Scientist: The target is Small protein A (TmRNA-binding) from Beggiatoa, possibly a single domain of it.

Target sequence: MIRHFFLTLVFMFGLTACGGSPINQANYDKIADDMPYSEVVKILGEPTRKDSSGINVGGFGLSGTEAEWEVEGIKINVVFVNDKVKIKNFKKQ

Starting nanobody: QVQLQESGGGLVQAGGSLRLSCTASGRTLNNYIMGWFRQAPGKDREFVAAIFWSRGSTDNAGSVKGRFTISRDNAKNTVYLQMNSLKPEDTAVYYCAAQRLLPGSISGGPVYWGQGTQVTVSS

This is the structural model for those sequences.
């Protein structure tokens, strides 16, 4: 009984990404100020692009990470300083 | 296009406190980083503290962490630097700075500077 049910569930649901991309307005709104990078990745998934090597946070000389999540029609940018969200931006075409 | 006016500098005894203010005019401060730098005689200008205007999150230099607190008043377009437990080594001209940040660009806009306010900490 349990083995049969378990196998059926795995095949029916295990590989489906039902509900589309996590890169959307609702998930963007969940990103809080000072949220750690790892928590943002739990919400949005791995970024499309990430740059930590050359980013200055303005002319203030603060080192940080900018990460970008992009799907067709939607782009989310987040800037992190000391592993914490400082700036977020949502763009929809 | 942003004008910055510092105030609140002066002479204070070691262990004392002082609050600096910097008022911005000319633009709405959405998407700006604002903060404080300082320059002691014969030394390079150094970062002290910053605040990201839209959400109020902050960052402090290690040398002042725990002693200095940056904050803002949205209604007055003013950033503050509360300086506690002052040391002679904190003696410097303190400059307010502001810059508009553009997500997706590593350059940002131009940096605007105030004229500076002198802080002198006597031993």
């Amino acid at each position: 009984m349990i083995r049969h049910f378990f196998l059926t569930l795995v095949f029916m649901f295990g590989l489906t990404a039902c509900g589309g991309s996590p890169i959307n307005q609702a998930n963007y709104d969940k990103i809080a100020d000072d949220m750690p990078y790892s928590e943002v990745v739990k919400i949005l998934g791995e970024p499309t692009r990430k740059d930590s090597s050359g980013i200055n946070v303005g002319g203030f000389g603060l080192s940080g990470t900018e990460a970008e999540w992009e799907v067709e029609g939607i782009k989310i940018n987040v800037v992190f300083v000391n592993d914490k969200v400082k700036i977020k931006n949502f763009k929809k075409q | 296009q942003v004008q910055l006016q510092e105030s609140g500098g002066g002479l204070v005894q070691a262990g004392g406190s002082l609050r600096l203010s910097c008022t911005a005019s000319g633009r709405t401060l959405n998407n700006y980083i604002m903060g404080w730098f300082r320059q002691a005689p014969g030394k390079d200008r150094e970062f002290v503290a910053a605040i990201f205007w839209s959400r109020g999150s902050t960052d402090n230099a290690g040398s002042v962490k725990g002693r200095f607190t940056i904050s803002r008043d949205n209604a007055k377009n003013t950033v503050y630097l509360q300086m506690n437990s002052l040391k002679p080594e904190d003696t410097a001209v303190y400059y307010c700075a502001a810059q508009r940040l553009l997500p997706g660009s590593i350059s940002g806009g131009p940096v605007y500077w105030g004229q500076g306010t002198q802080v002198t900490v006597s031993s």

All structures and effects of edits are inferred from computational predictions rather than measured.

The first round edits the binder with F52->W and Q99->Y. What happens?

Colleague: Predicted binding is essentially unchanged, so the starting design remains the parent. In CDR2, W52 trades the target's V57 for L62 and V81 while keeping K86 and I87. In CDR3, Y99 gains target V57 but gives up a hydrogen bond to the backbone of G59. The gains and losses may cancel.

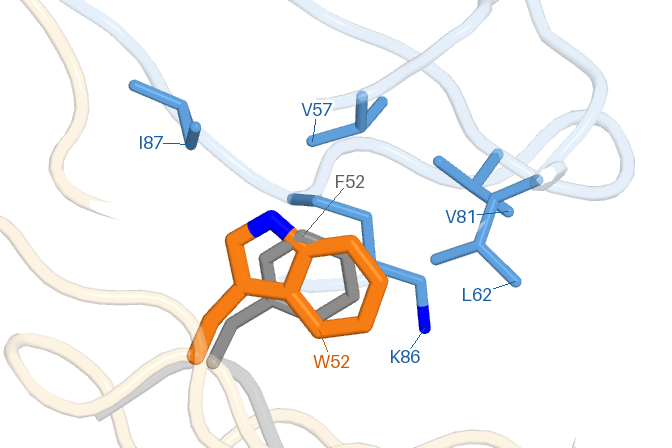
F52->W near target V57, L62, V81, K86 and I87, with the old side chain gray, the new one orange and target residues blue. In every panel, a dashed line is a polar contact in that particular model; a bond that most other predictions lack is treated as absent in the text.

Scientist: What about M34->W, A50->I and A98->M?

Colleague: Predicted affinity decreases. All three original residues lie near the target's F60, although only A50 rests against it. The variant has no reliable placement, so crowding around that ring is only a guess.

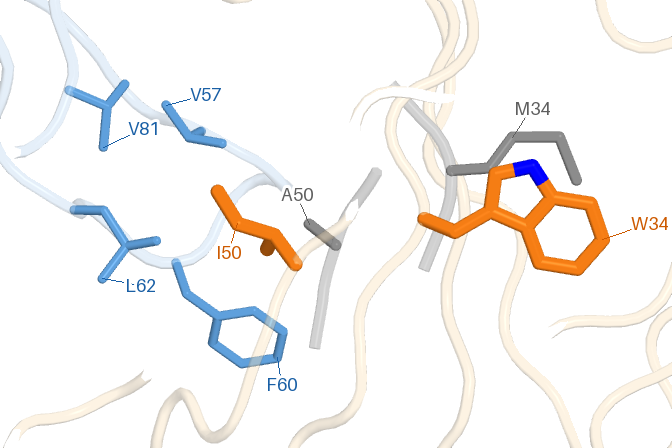
A50->I and M34->W with target V57, F60, L62 and V81.

Scientist: And A50->F alone?

Colleague: It is predicted to be deleterious. A methyl group against target F60 becomes a whole aromatic ring, and the binder no longer docks convincingly. In this parent, the ring may lack room.

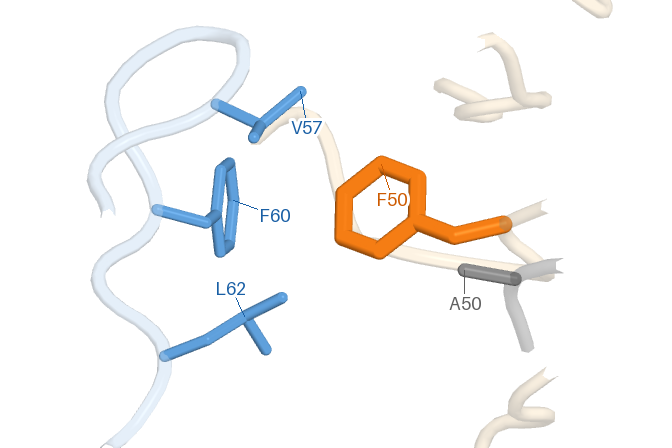
A50->F beside target V57, F60 and L62.

Scientist: How does F52->L fare?

Colleague: Predicted binding is reduced. F52 lies against the target's V57, K86 and I87. Leucine is also hydrophobic but lacks the broad, flat face, which may matter here. Its own contacts cannot be assigned with confidence.

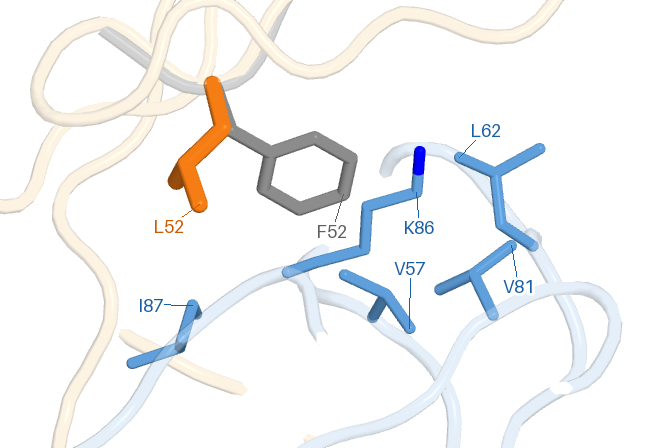
F52->L laid onto the parent's pose, with target V57, L62, V81, K86 and I87.

Scientist: The next round combines R55->K, S57->T and L101->I.

Colleague: That variant is expected to be a weaker binder. In the parent, R55 meets target D33 and K88, S57 meets target K86, and L101 meets target V57 and I87. Each edit is chemically conservative, yet together they leave the complex uncertain, with no identifiable culprit.

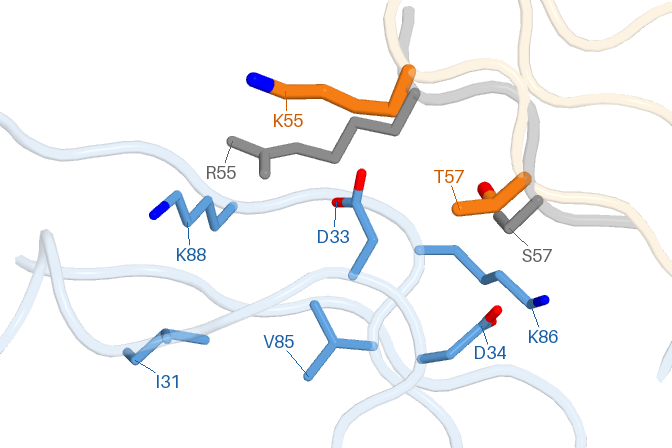
R55->K and S57->T near target D33, D34, K86 and K88.

Scientist: What do I33->Y and Q99->Y do together?

Colleague: Predicted binding is improved, and this becomes the parent. In CDR1, I33 touches target F60, whereas Y33 reaches L62 and V81. Y99 again sacrifices glutamine's hydrogen bond and lies against target V57 and F60. The binder's N31 and L101 also pick up target I87 and V79, respectively. The two rings plausibly cover the hydrophobic strands more fully, though neither edit appears alone.

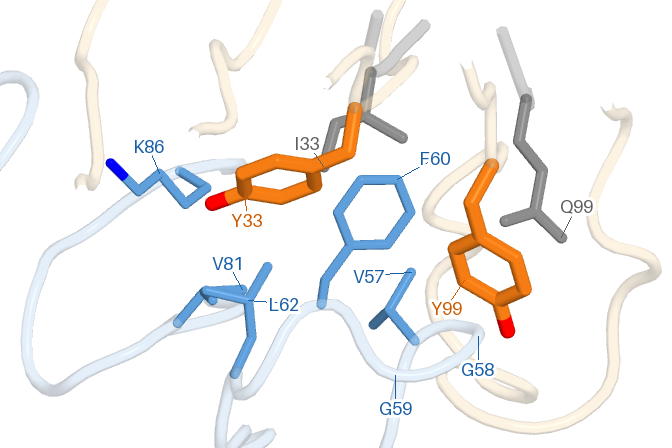
I33->Y and Q99->Y with target V57, G58, F60, L62 and V81.

Scientist: From there, what about N31->E with A50->I?

Colleague: The modelled interaction gets weaker. The parent's N31 touches target I87, and its A50 touches target F60. A charge beside a hydrophobic residue could be costly, as could a branched side chain in a tight spot, but the variant's placement is too uncertain to tell.

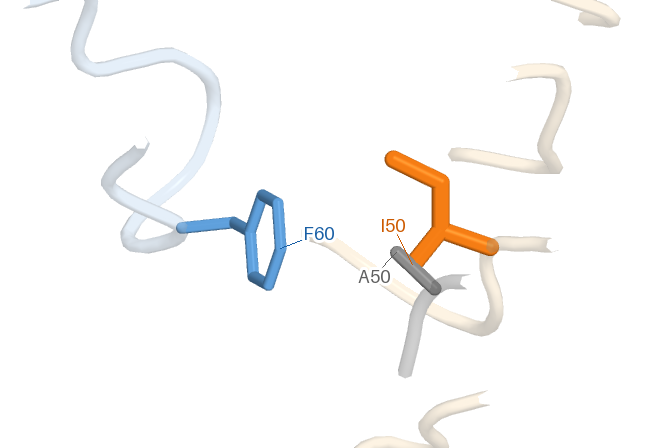
A50->I next to target F60.

Scientist: What does R55->N do?

Colleague: Predicted affinity increases greatly, and the edit is carried forward. In CDR2, R55 forms a salt bridge with target D33, while N55 makes a hydrogen bond to neighboring D34. A short, neutral side chain may fit this loop better and lose less freedom on binding. It also removes a positive charge that, in the starting design, sits near target K88. A salt bridge is not automatically the best contact available.

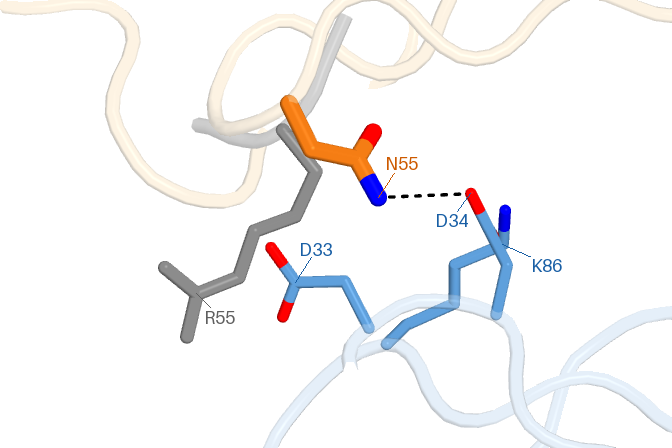
R55->N with target D33, D34 and K86.

Scientist: And D59->N with P103->F?

Colleague: The pair is predicted to be deleterious. N59 settles closer to target L62. P103 rests on target V79 and I87, and F103 extends over E66, N77, V78, K88 and N89 as well. However, the binder's L101 loses target I87. The wider coverage may not repay that loss, or the loss of proline's rigidity in CDR3.

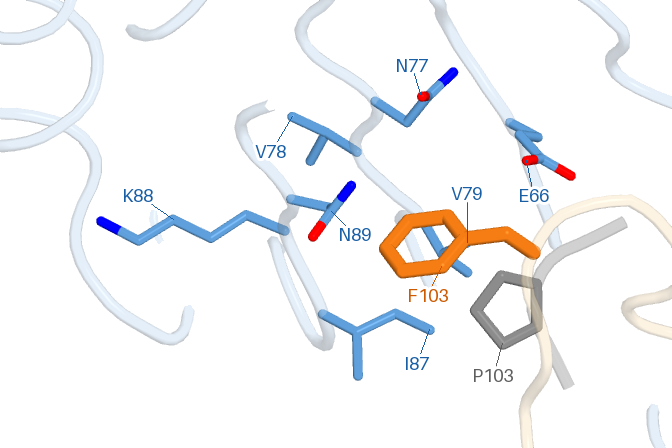
P103->F among target E66, N77, V79, I87 and N89.

Scientist: What comes of Y33->M and Y99->I?

Colleague: Predicted binding is sharply reduced. M33 keeps target F60 and L62 but loses V81, and I99 keeps target V57 but loses G58 and F60. The binder shifts, and its framework residue F37 leaves target F60 for V57 and G58. This suggests that one or both tyrosines help set the binding orientation.

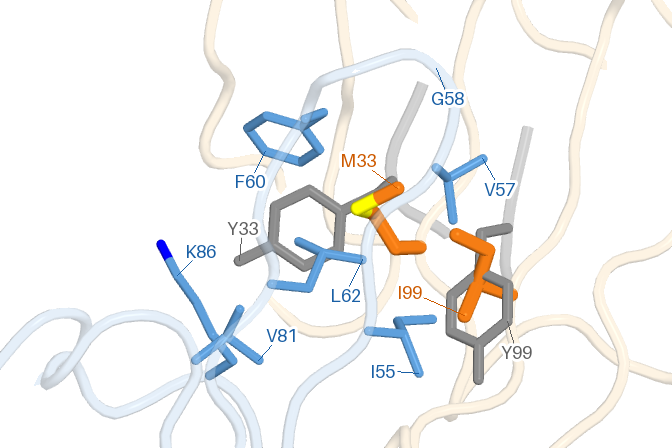
Y33->M and Y99->I with target V57, G58, F60, L62 and V81.

Scientist: How about Y33->W, F52->Q and L101->Y?

Colleague: A much weaker binder is expected. In the parent, Y33 covers target F60, L62 and V81, F52 leans on target K86, and L101 nestles among target V79, V81, K86 and I87. Enlarging two of these side chains and making the third polar could spoil the fit, although no trustworthy arrangement emerges to show how.

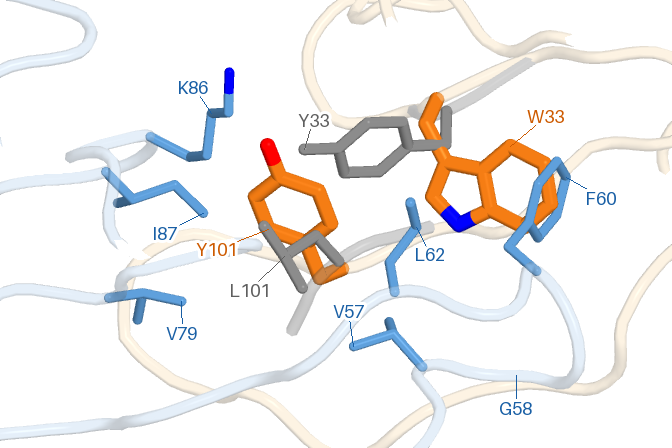
L101->Y and Y33->W laid onto the parent's pose, with target F60, L62, V79, K86 and I87.

Scientist: This round has G35->R, A97->G and S105->M.

Colleague: Predicted affinity decreases. R35 gains hydrogen bonds to the target backbone at V57 and F60, but G97 lacks alanine's contact with F60, and the binder's Y33 and A50 lose that residue too. Position 105 only grazes target E66 either way. The hydrogen bonds apparently fail to compensate for the lost hydrophobic packing.

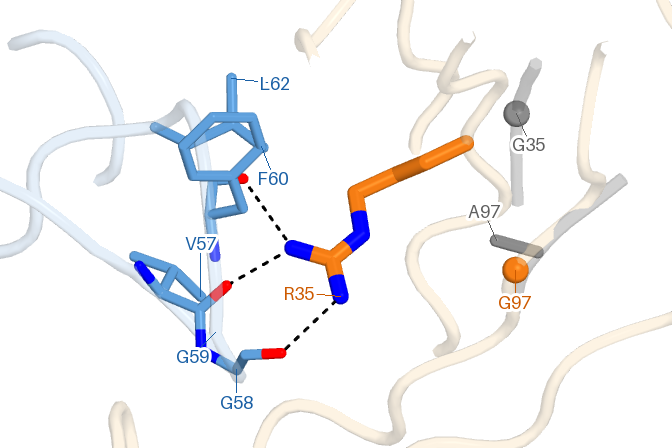
G35->R and A97->G near target V57, G58, G59, F60 and L62.

Scientist: What about I106->D by itself?

Colleague: It is predicted to be strongly deleterious. I106 in CDR3 lies over the target's G64, T65 and V79, whereas aspartate finds no lasting contact. The binder's Y99 and V111 also lose target G58. Burying a carboxylate is expensive, so this single edit argues for a hydrophobic side chain here.

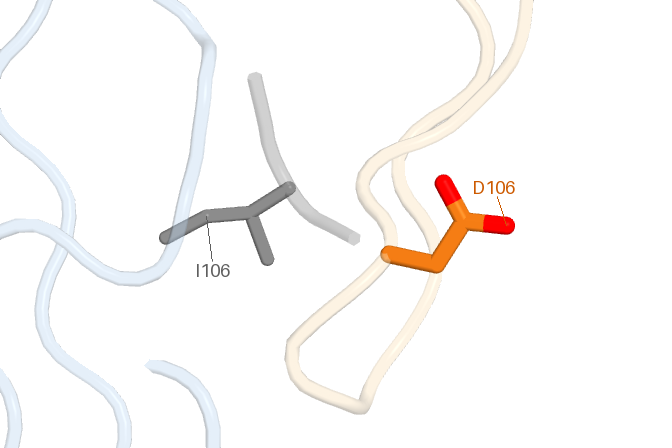
I106->D with the old binder laid onto the new pose and no target residue close enough to draw.

Scientist: And A97->Q, L101->I and P103->A?

Colleague: The modelled interaction gets much weaker. Q97 keeps target F60 and adds a hydrogen bond to the backbone of G58. But I101 retains only target I87, losing V79, V81 and K86, and A103 merely brushes the surface that proline covers. The binder's Y99 also loses target F60. Poorer CDR3 packing is a likely cause, though the three effects cannot be separated.

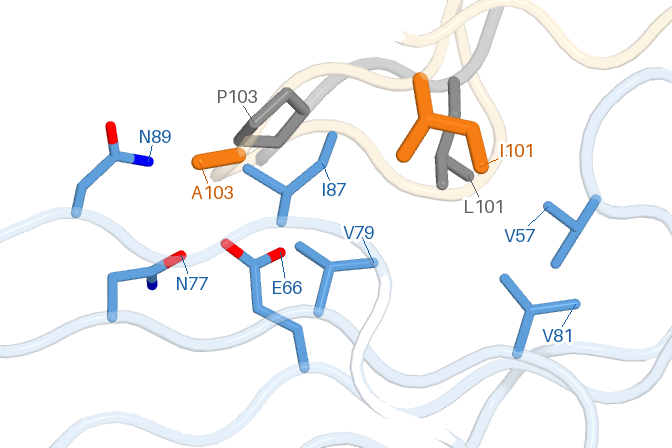
L101->I and P103->A with target E66, V79, V81 and I87.

Scientist: What happens with Y33->W, D59->Q and I106->H?

Colleague: Predicted affinity decreases steeply. The parent's D59 is peripheral, but Y33 sits on target F60, L62 and V81, and I106 on target G64, T65 and V79. Disturbing those two packing sites seems the likelier explanation, but there is no dependable model of the new contacts.

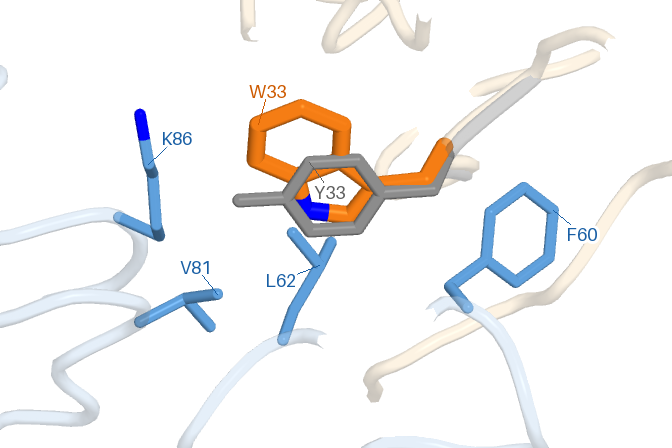
Y33->W laid onto the parent's pose, with target F60, L62, V81 and K86.

Scientist: How does A50->F with S107->T turn out?

Colleague: The pair is predicted to be beneficial and gives the new parent. F50 keeps target F60 and adds V57, while T107 rests on target I55, where serine only skims nearby residues. The binder's F37 and V111 gain target V57 and its Y99 gains target I55, although Y33 loses target F60 and L62. A50->F alone reduces predicted binding in the starting design, so its effect probably depends on the intervening edits or on T107.

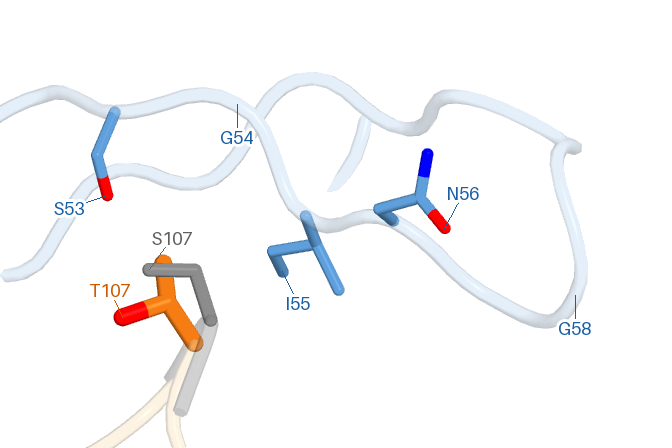
S107->T beside target S53, G54, I55, N56 and G58.

Scientist: Then F50->H with S105->R?

Colleague: Predicted binding is greatly reduced. H50 touches target L62 instead of V57 and F60, and packing also slips at the binder's Y33, Y99 and P103. R105 hardly reaches target E66 despite the opposite charge. The more polar ring at 50 may suit this hydrophobic patch poorly.

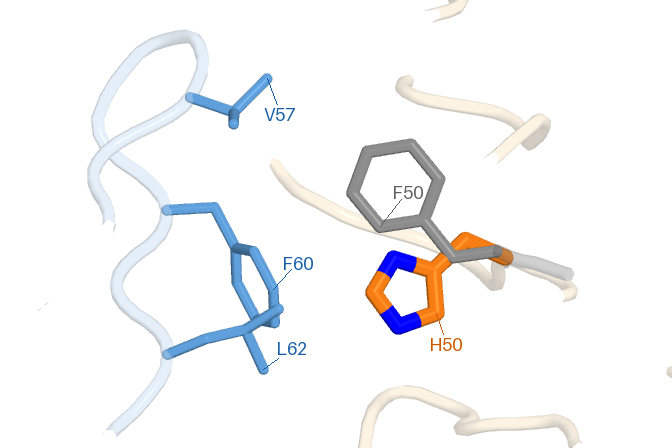
F50->H with target V57, F60 and L62.

Scientist: What about F52->W, T107->S and G108->Q?

Colleague: The modelled interaction gets stronger, and all three edits are kept. W52 holds target K86 and adds I87. Back as serine, residue 107 loosens its contact with target I55, and Q108, like glycine, has no steady partner. The binder's I106 moves from target I55 toward T65 and E66. The larger ring at 52 may help, but so may a rearranged CDR3, and F52->W gives no net gain alongside Q99->Y in the first round.

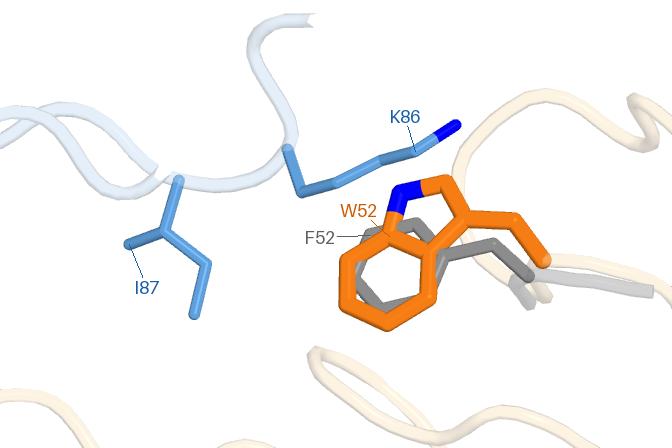
F52->W next to target K86 and I87.

Scientist: And L101->P, S107->I and V111->K?

Colleague: That is expected to be a far weaker binder. P101 keeps only target V81, losing V79, K86 and I87. I107 reaches target S53, but K111 abandons valine's contact with target V57, and the binder's F37, F50 and W52 lose packing too. Proline may distort CDR3, while lysine is probably a poor match for a hydrophobic site.

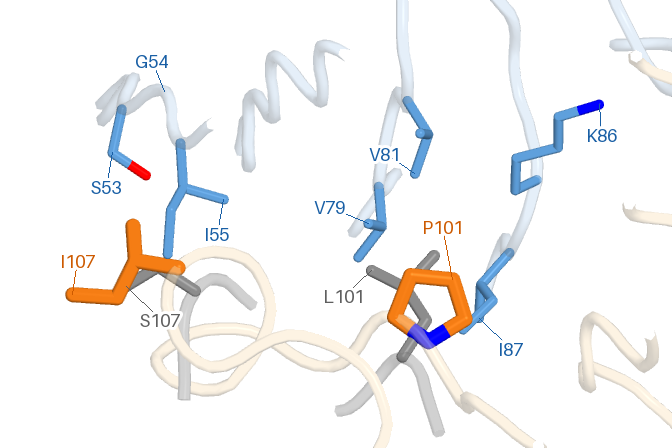
L101->P and S107->I with target S53, I55, V79, V81, K86 and I87.

Scientist: Which design is best overall?

Colleague: The one carrying I33->Y, A50->F, F52->W, R55->N, Q99->Y and G108->Q. Its predicted binding is greatly improved over the start, and its interface is modelled with confidence.

Final sequence: QVQLQESGGGLVQAGGSLRLSCTASGRTLNNYYMGWFRQAPGKDREFVAFIWWSNGSTDNAGSVKGRFTISRDNAKNTVYLQMNSLKPEDTAVYYCAAYRLLPGSISQGPVYWGQGTQVTVSS

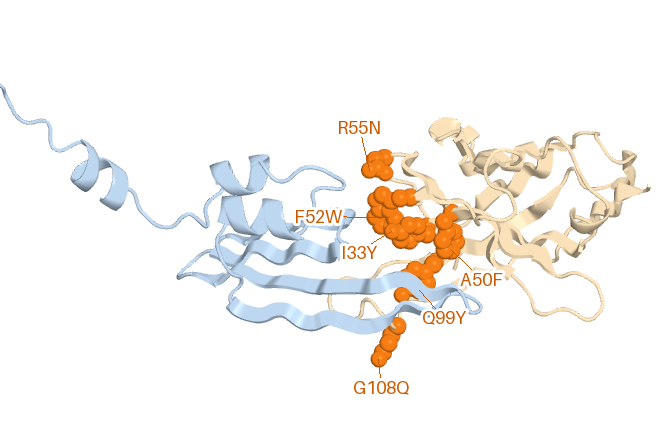
The final complex, with the target pale blue, the binder pale orange and side chains that differ from the start as orange spheres.

Scientist: So what does this target want from a binder?

Colleague: The predictions favor close hydrophobic coverage of two patches. Around target I55, V57 and F60, they favor aromatic F50 and Y99, supported by V111 and the framework's F37 and F47. Around target V79, V81, K86 and I87, they favor tyrosine at 33, an aromatic ring at 52, and CDR3's L101, P103 and I106. Beside target D34, they favor a short, neutral hydrogen-bonding residue, N55.

They disfavor a negative charge at binder position 106 and leucine at 52. Combinations that replace L101, P103 or Y33, or put histidine at 50 or lysine at 111, also lower predicted affinity, though individual blame is less certain. Added bulk at 50 appears to depend on its surroundings, and extra contacts or hydrogen bonds tend not to pay in these models when they cost the existing hydrophobic fit.